Biochemist: Which surface of the target does this antibody Fv cover?

Structural biologist: A patch of strands and neighbouring loops on the bacterial UPF0235 protein UR66_C0005G0007. All structures and outcomes here are predicted, not measured.

Biochemist: Numbering is sequential along each chain.

The target: MRIYARVIARSSRNEIKKMGEGDYKIKVTAPPVDGEANEMLIKILAKYFGVAKNAVNIVGGKSAKIKMIDILK

The starting antibody: VH: EVQLVQSGAEVKKPGSSVKVSCKASGYTFTSYDIHWVRQAPGQGLEWIGEIDPYDGKTKYNQKFKDRATLTVDKSTSTAYMELSSLRSEDTAVYYCAREDTDEIIIFLDVWGQGTLVTVSS VL: DIQMTQSPSSVSASVGDRVTITCKASQSIRNFLAWYQQKPGKSPKLLIYKVNTLQSGVPSRFSDSGSGTDFTLTISSLQPEDFATYFCQQGLEDPLTFGGGTKVEIK

Predicted starting complex, target first:
Amino acid sequence: MRIYARVIARSSRNEIKKMGEGDYKIKVTAPPVDGEANEMLIKILAKYFGVAKNAVNIVGGKSAKIKMIDILK
Amino acid sequence: EVQLVQSGAEVKKPGSSVKVSCKASGYTFTSYDIHWVRQAPGQGLEWIGEIDPYDGKTKYNQKFKDRATLTVDKSTSTAYMELSSLRSEDTAVYYCAREDTDEIIIFLDVWGQGTLVTVSS
Amino acid sequence: DIQMTQSPSSVSASVGDRVTITCKASQSIRNFLAWYQQKPGKSPKLLIYKVNTLQSGVPSRFSDSGSGTDFTLTISSLQPEDFATYFCQQGLEDPLTFGGGTKVEIK
């Protein structure tokens, strides 16, 4: 399935909020440095959807505020 | 009341630089990205770039990347846009605008009043 | 970059008319669209975002529809204060891009 996530870095805690069908706002504690926020995002989503990390793939917007993510369930 | 108040109109010569200010009030300045958008006379809207006031991180439209510089001064809650090597086609109204953060979509919920920059010899 | 194509470039209409403005994206933006109103000499003002979410204080005669690439803004009963230029904007990715604008003139 494909979701869209707006990612907010440097948050006090990790948090995931469903904003609508396939739409998520995700806070990560990692700084917005290159791959760190993306790695934390993958961990959060894998846990949230109950899948392995390699089932979570950022397929668009890797350096953007809104990321397009495929999740294999 | 959330407000963005910009500096006054400027007349510049080709090859010079302009620096436009945008003072924010009524909200936490470092929590919302500031965008810069311009509008040539009788034309549409063109995105110049954005800045995160928390850490000064910028993104630029490729068209402006070599000439535009976005900065912030957190102590005065003020954003700045500097455009160098001015040409006559840079004549436009320059707007600052605040990005909403409560929604997933990127949109600009509050706009400054605009600053007319006229480039003429 | 996602290009936004807006039509018509202008429209003349009478008070009470239904006015429809179209906006097309060069690739799917789902419902990540915003509409702005700009009156002469003023900055743009946000009207609608994320399809059919009206900004506070916007009259209910304004609505929009669409998904993917094709979107419309509708003014159900045009009022004199609706004389303005209207812009769509895709809110999915940088660079933010705007439609070319539609000038609505009251006949």

Heavy-chain Y54->E / light-chain T53->N: keep or toss?

Structural biologist: Either; predicted binding is about the same, so the start remains our baseline. Heavy-chain position 54 stops packing against target R10, and heavy-chain D100 loses its backbone hydrogen bond to target R6, apparently at little cost. Light-chain position 53 makes no steady contact either way.

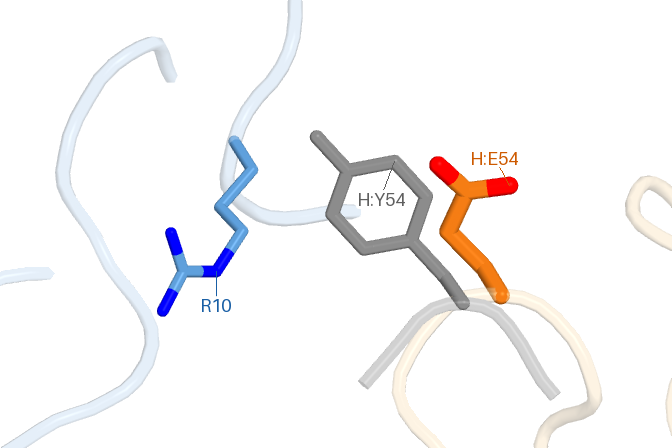
Heavy-chain Y54->E near target R10, with the old side chain gray, the new orange and the target blue. Dashes in these pictures mark polar contacts in a single prediction; the text counts only contacts that most of the models share.

Biochemist: Claim: heavy-chain D55->H / light-chain G91->V beats the baseline. Agree?

Structural biologist: Disagree; predicted binding is worse. The histidine rests against target R10 and P32, which the aspartate only grazes, while light-chain position 91 still just brushes target I66. Removing an acid near an arginine may outweigh the added packing.

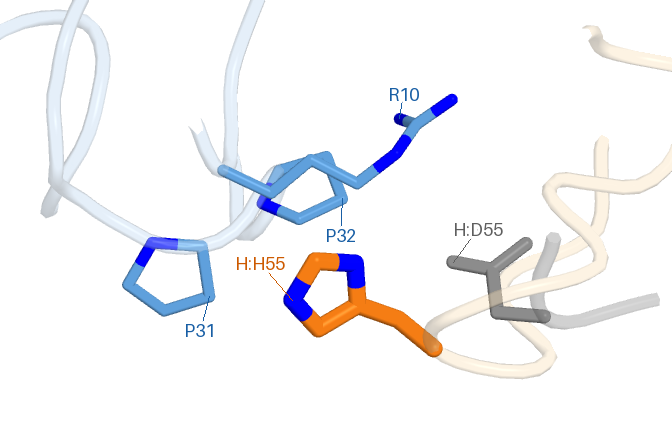
Heavy-chain D55->H beside target R10, P31 and P32.

Biochemist: What is the net effect of heavy-chain D33->E / E50->Q / I105->M / light-chain F32->V?

Structural biologist: A large predicted loss, with no reliable placement. In the baseline, both acids form salt bridges with target K65, the isoleucine's backbone bonds to target R6, and the phenylalanine covers target Y4 and I66. Weaker charge pairing and packing could both contribute.

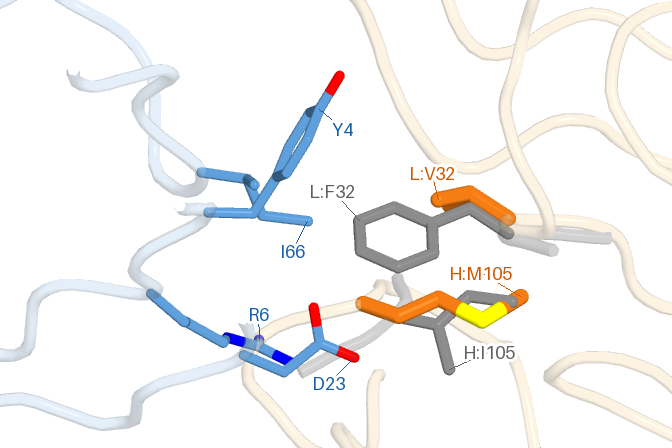
Light-chain F32->V / heavy-chain I105->M laid onto the earlier pose, near target Y4, R6 and I66.

Biochemist: With heavy-chain D33->P / K57->R / I104->L / light-chain R30->G, do we lose affinity?

Structural biologist: Yes, predicted affinity falls. Proline and glycine give up salt bridges to target K65 and D23 respectively, and target Y4 loses packing from heavy-chain position 104 and light-chain position 30. The new arginine also sits near target R10, where like charges may repel.

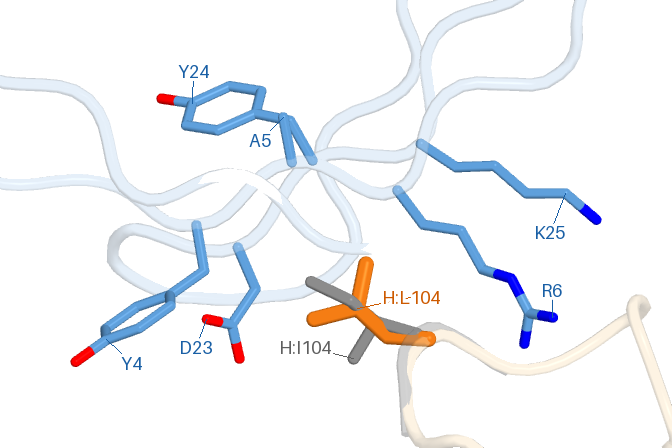
Heavy-chain I104->L among target Y4, R6 and D23.

Biochemist: Does heavy-chain D33->Y / I34->M / T101->L / I106->L outperform the baseline?

Structural biologist: It does in the prediction, and becomes the baseline. Heavy-chain Y33 replaces a salt bridge to target K65 with packing, plausibly suiting lysine's long hydrocarbon stem. Heavy-chain L106 reaches target R6 as well as K65 and I66. Heavy-chain L101 keeps the backbone bond to target K25, and the methionine has no steady contact. No substitution earns the credit alone.

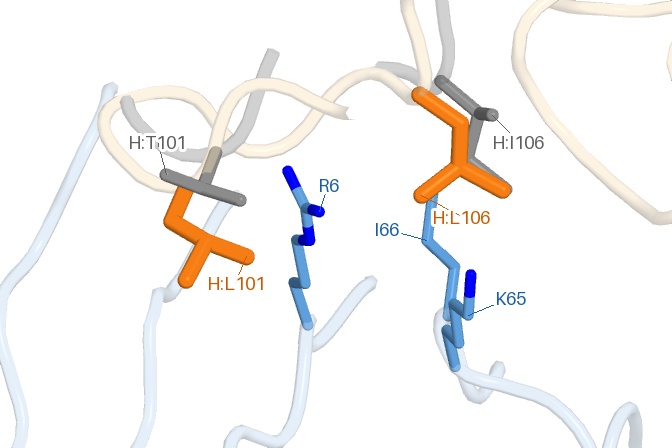
Heavy-chain I106->L / T101->L with target R6, K65 and I66.

Biochemist: Is heavy-chain D52->Q / I104->M a gain or a loss?

Structural biologist: A loss, as modelled. Methionine touches more of the target, adding A5, M19 and Y24, but glutamine drops a salt bridge to target R10, which also loses packing from heavy-chain Y54. Releasing that arginine may cost more than methionine adds.

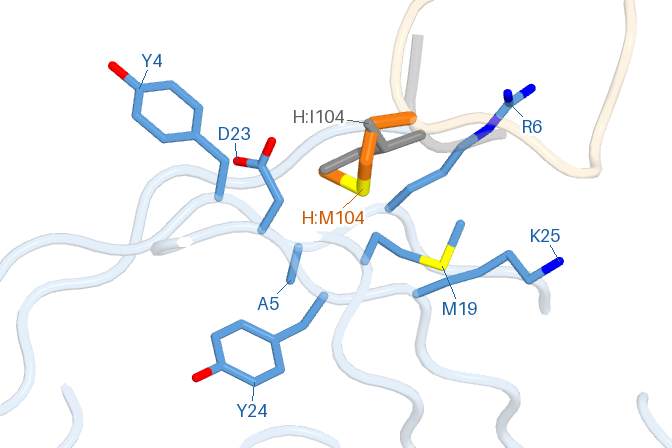
Heavy-chain I104->M among target Y4, M19, D23 and Y24.

Biochemist: Heavy-chain E99->D / I104->D: keep or toss?

Structural biologist: Toss; predicted binding worsens sharply, and the pose is uncertain. The baseline glutamate bridges target R6 and K65, a span aspartate may be too short for. The other aspartate would replace hydrophobic packing with negative charge beside target D23.

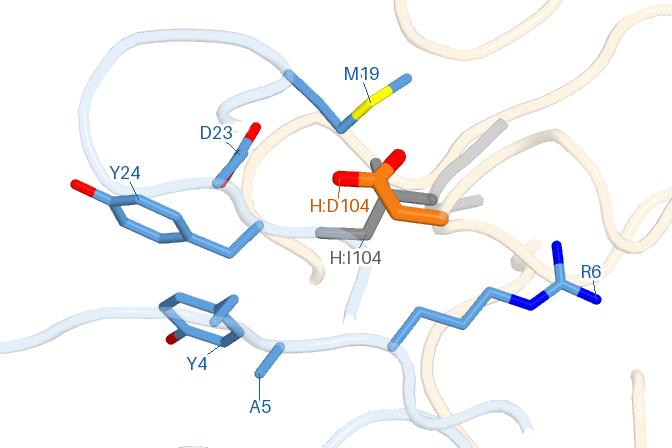
Heavy-chain I104->D overlaid on the earlier pose, near target Y4, R6 and D23.

Biochemist: Claim: light-chain T53->N / Q55->A binds better than the baseline. Agree?

Structural biologist: Agree; it is predicted to, and both substitutions carry forward. Neither position steadily touches the target before or after, so the contacts don't explain it.

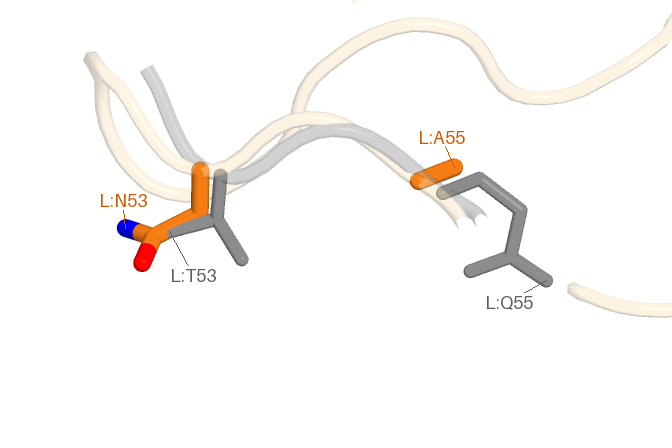
Light-chain T53->N / Q55->A, with no target residue close enough to draw.

Biochemist: What is the net effect of heavy-chain F107->M / light-chain P95->Y?

Structural biologist: A predicted gain, giving a new baseline. Neither position holds the target directly, but light-chain D94 now lies against target A64 and K65 and hydrogen-bonds to the latter's backbone, while light-chain F32 leaves target Y4. Replacing proline may let its neighbour settle, though the methionine could matter too.

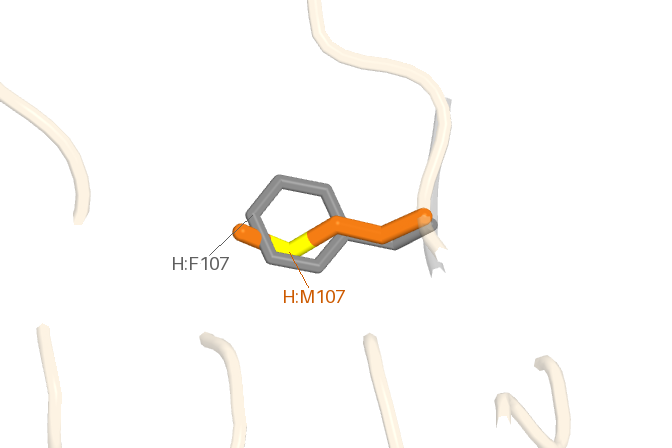
Heavy-chain F107->M, with no target residue within drawing range.

Biochemist: Does heavy-chain Y54->E / E99->D / E103->Y / light-chain F32->H cost affinity?

Structural biologist: Yes, predicted affinity falls steeply, without a dependable pose. The original heavy-chain residues engage target R10, R6 and K65, and the phenylalanine lies against target D23 and I66. Shortening heavy-chain E99 is again a suspect, among several.

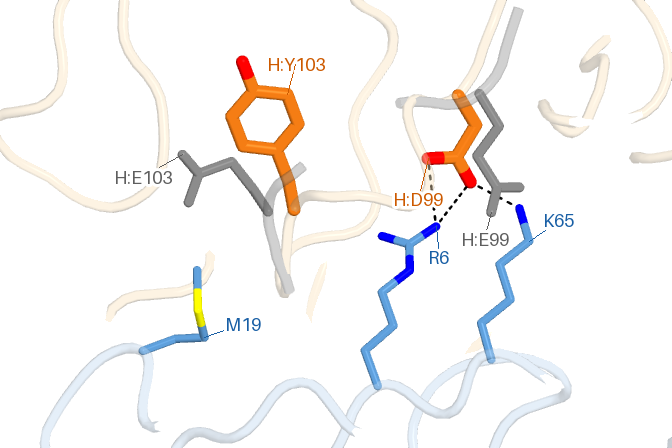
Heavy-chain E99->D / E103->Y with target R6, M19 and K65.

Biochemist: Does heavy-chain E99->H / light-chain D94->G outperform the baseline?

Structural biologist: No, it is predicted to underperform badly, and cannot be placed with confidence. Both original acids hold target K65, one by its charge and one by its backbone, so that loop probably loses support from both chains.

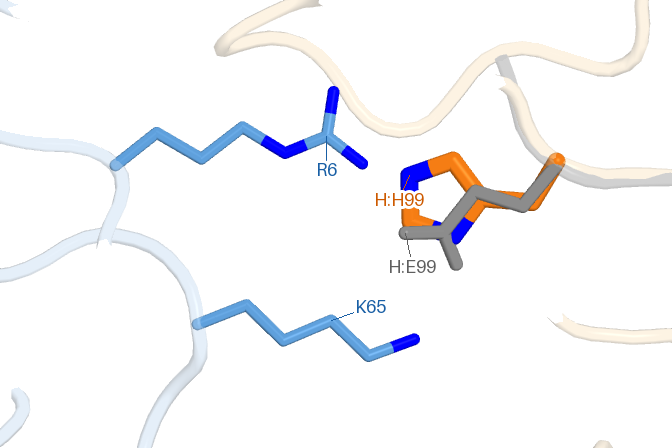
Heavy-chain E99->H superimposed on the earlier pose, beside target R6 and K65.

Biochemist: Heavy-chain E50->W / light-chain F32->E: gain or loss?

Structural biologist: Seemingly a large loss, with no trustworthy pose predicted. Bulky tryptophan cannot reproduce the salt bridge to target K65, and the new glutamate would replace an aromatic ring beside target D23, probably repelling it.

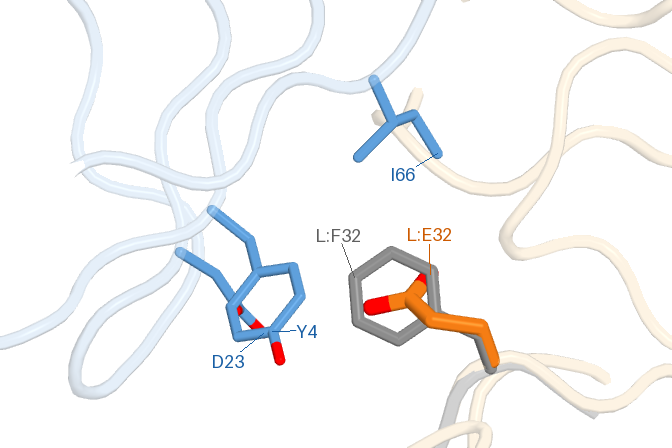
Light-chain F32->E laid onto the earlier pose, near target Y4, D23 and I66.

Biochemist: Keep or toss heavy-chain E99->R / light-chain R30->Y?

Structural biologist: Toss; computed binding is far worse and the placement unresolved. The new arginine would face positive target R6 and K65. Light-chain R30 normally rests on target Y4, bonds to target E21's backbone and pairs with target D23; tyrosine lacks the charge for that pairing.

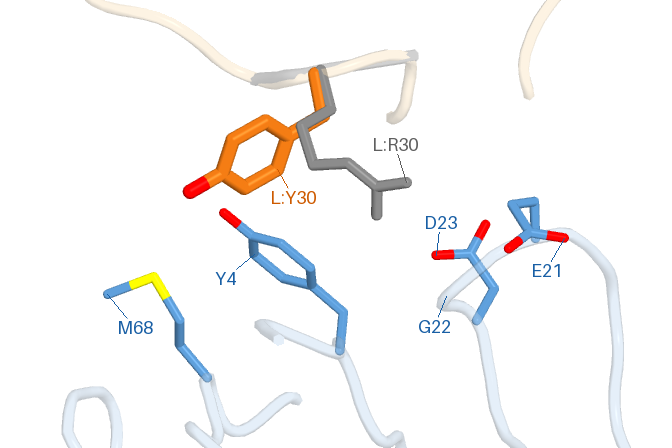
Light-chain R30->Y overlaid on the earlier pose, near target Y4, E21 and D23.

Biochemist: Claim: heavy-chain I104->E / light-chain F32->K improves on the baseline. Agree?

Structural biologist: Disagree; modelled binding is worse. Lysine gains a salt bridge to target D23, but light-chain K50 loses its own, and the phenylalanine's packing on target I66 disappears. Glutamate gives up isoleucine's contact with target Y24 and puts like charge beside D23, probably a further penalty.

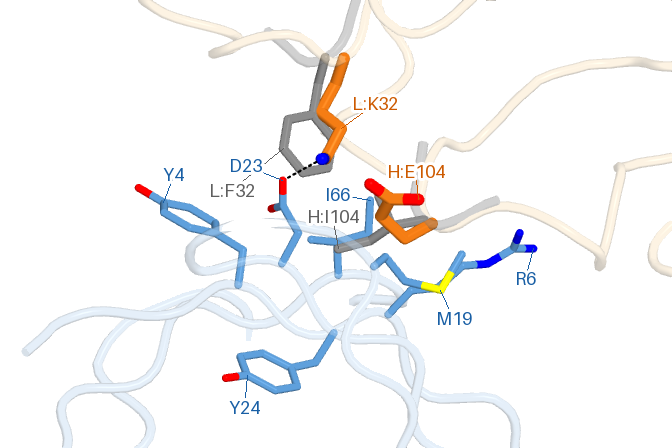
Heavy-chain I104->E / light-chain F32->K around target M19, D23 and I66.

Biochemist: And the net effect of heavy-chain Y54->E / D100->L / light-chain E93->M / D94->E?

Structural biologist: A large predicted loss. These positions keep their contacts with target R10, R6, A64 and K65, and light-chain position 93 still has no steady partner. Heavy-chain L106 slips off target R6, but that hardly explains so large a drop.

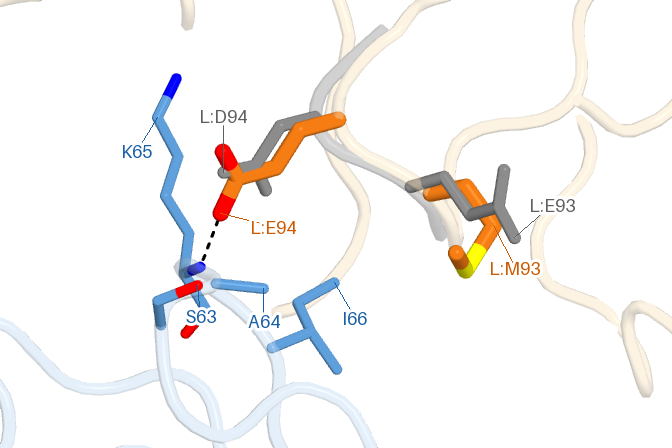
Light-chain D94->E / E93->M beside target S63, A64, K65 and I66.

Biochemist: Which design comes out best?

Structural biologist: The one carrying heavy-chain D33->Y / I34->M / T101->L / I106->L / F107->M and light-chain T53->N / Q55->A / P95->Y. It is predicted to bind far better than the start, with a confidently modelled interface.

Its sequence: VH: EVQLVQSGAEVKKPGSSVKVSCKASGYTFTSYYMHWVRQAPGQGLEWIGEIDPYDGKTKYNQKFKDRATLTVDKSTSTAYMELSSLRSEDTAVYYCAREDLDEIILMLDVWGQGTLVTVSS VL: DIQMTQSPSSVSASVGDRVTITCKASQSIRNFLAWYQQKPGKSPKLLIYKVNNLASGVPSRFSDSGSGTDFTLTISSLQPEDFATYFCQQGLEDYLTFGGGTKVEIK

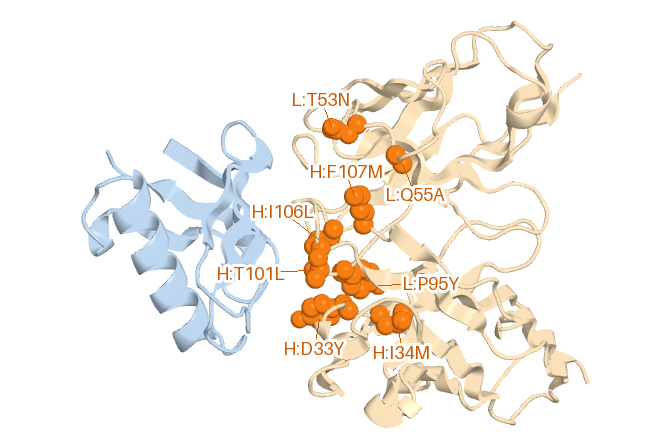
The final complex, target pale blue and binder pale orange, with side chains that differ from the start as orange spheres.

Biochemist: So what does this target want from a binder?

Structural biologist: The predictions favor acids facing its basic residues: heavy-chain E99 between target R6 and K65, heavy-chain E50 at K65, and heavy-chain D52 and D55 at target R10. Target D23 takes the opposite charge, from light-chain R30 and K50.

Around those pairs, they favor aromatic or aliphatic packing from heavy-chain Y33, I104 and L106 and light-chain F32 and L92. The third heavy-chain binding loop makes backbone hydrogen bonds to target R6 and K25, while light-chain D94 holds the target's K65 loop.

They argue against replacing heavy-chain E99, even with aspartate, neutralizing the acids near target R10, or putting acids beside target D23. Those warnings are inferences, since every variant combines substitutions.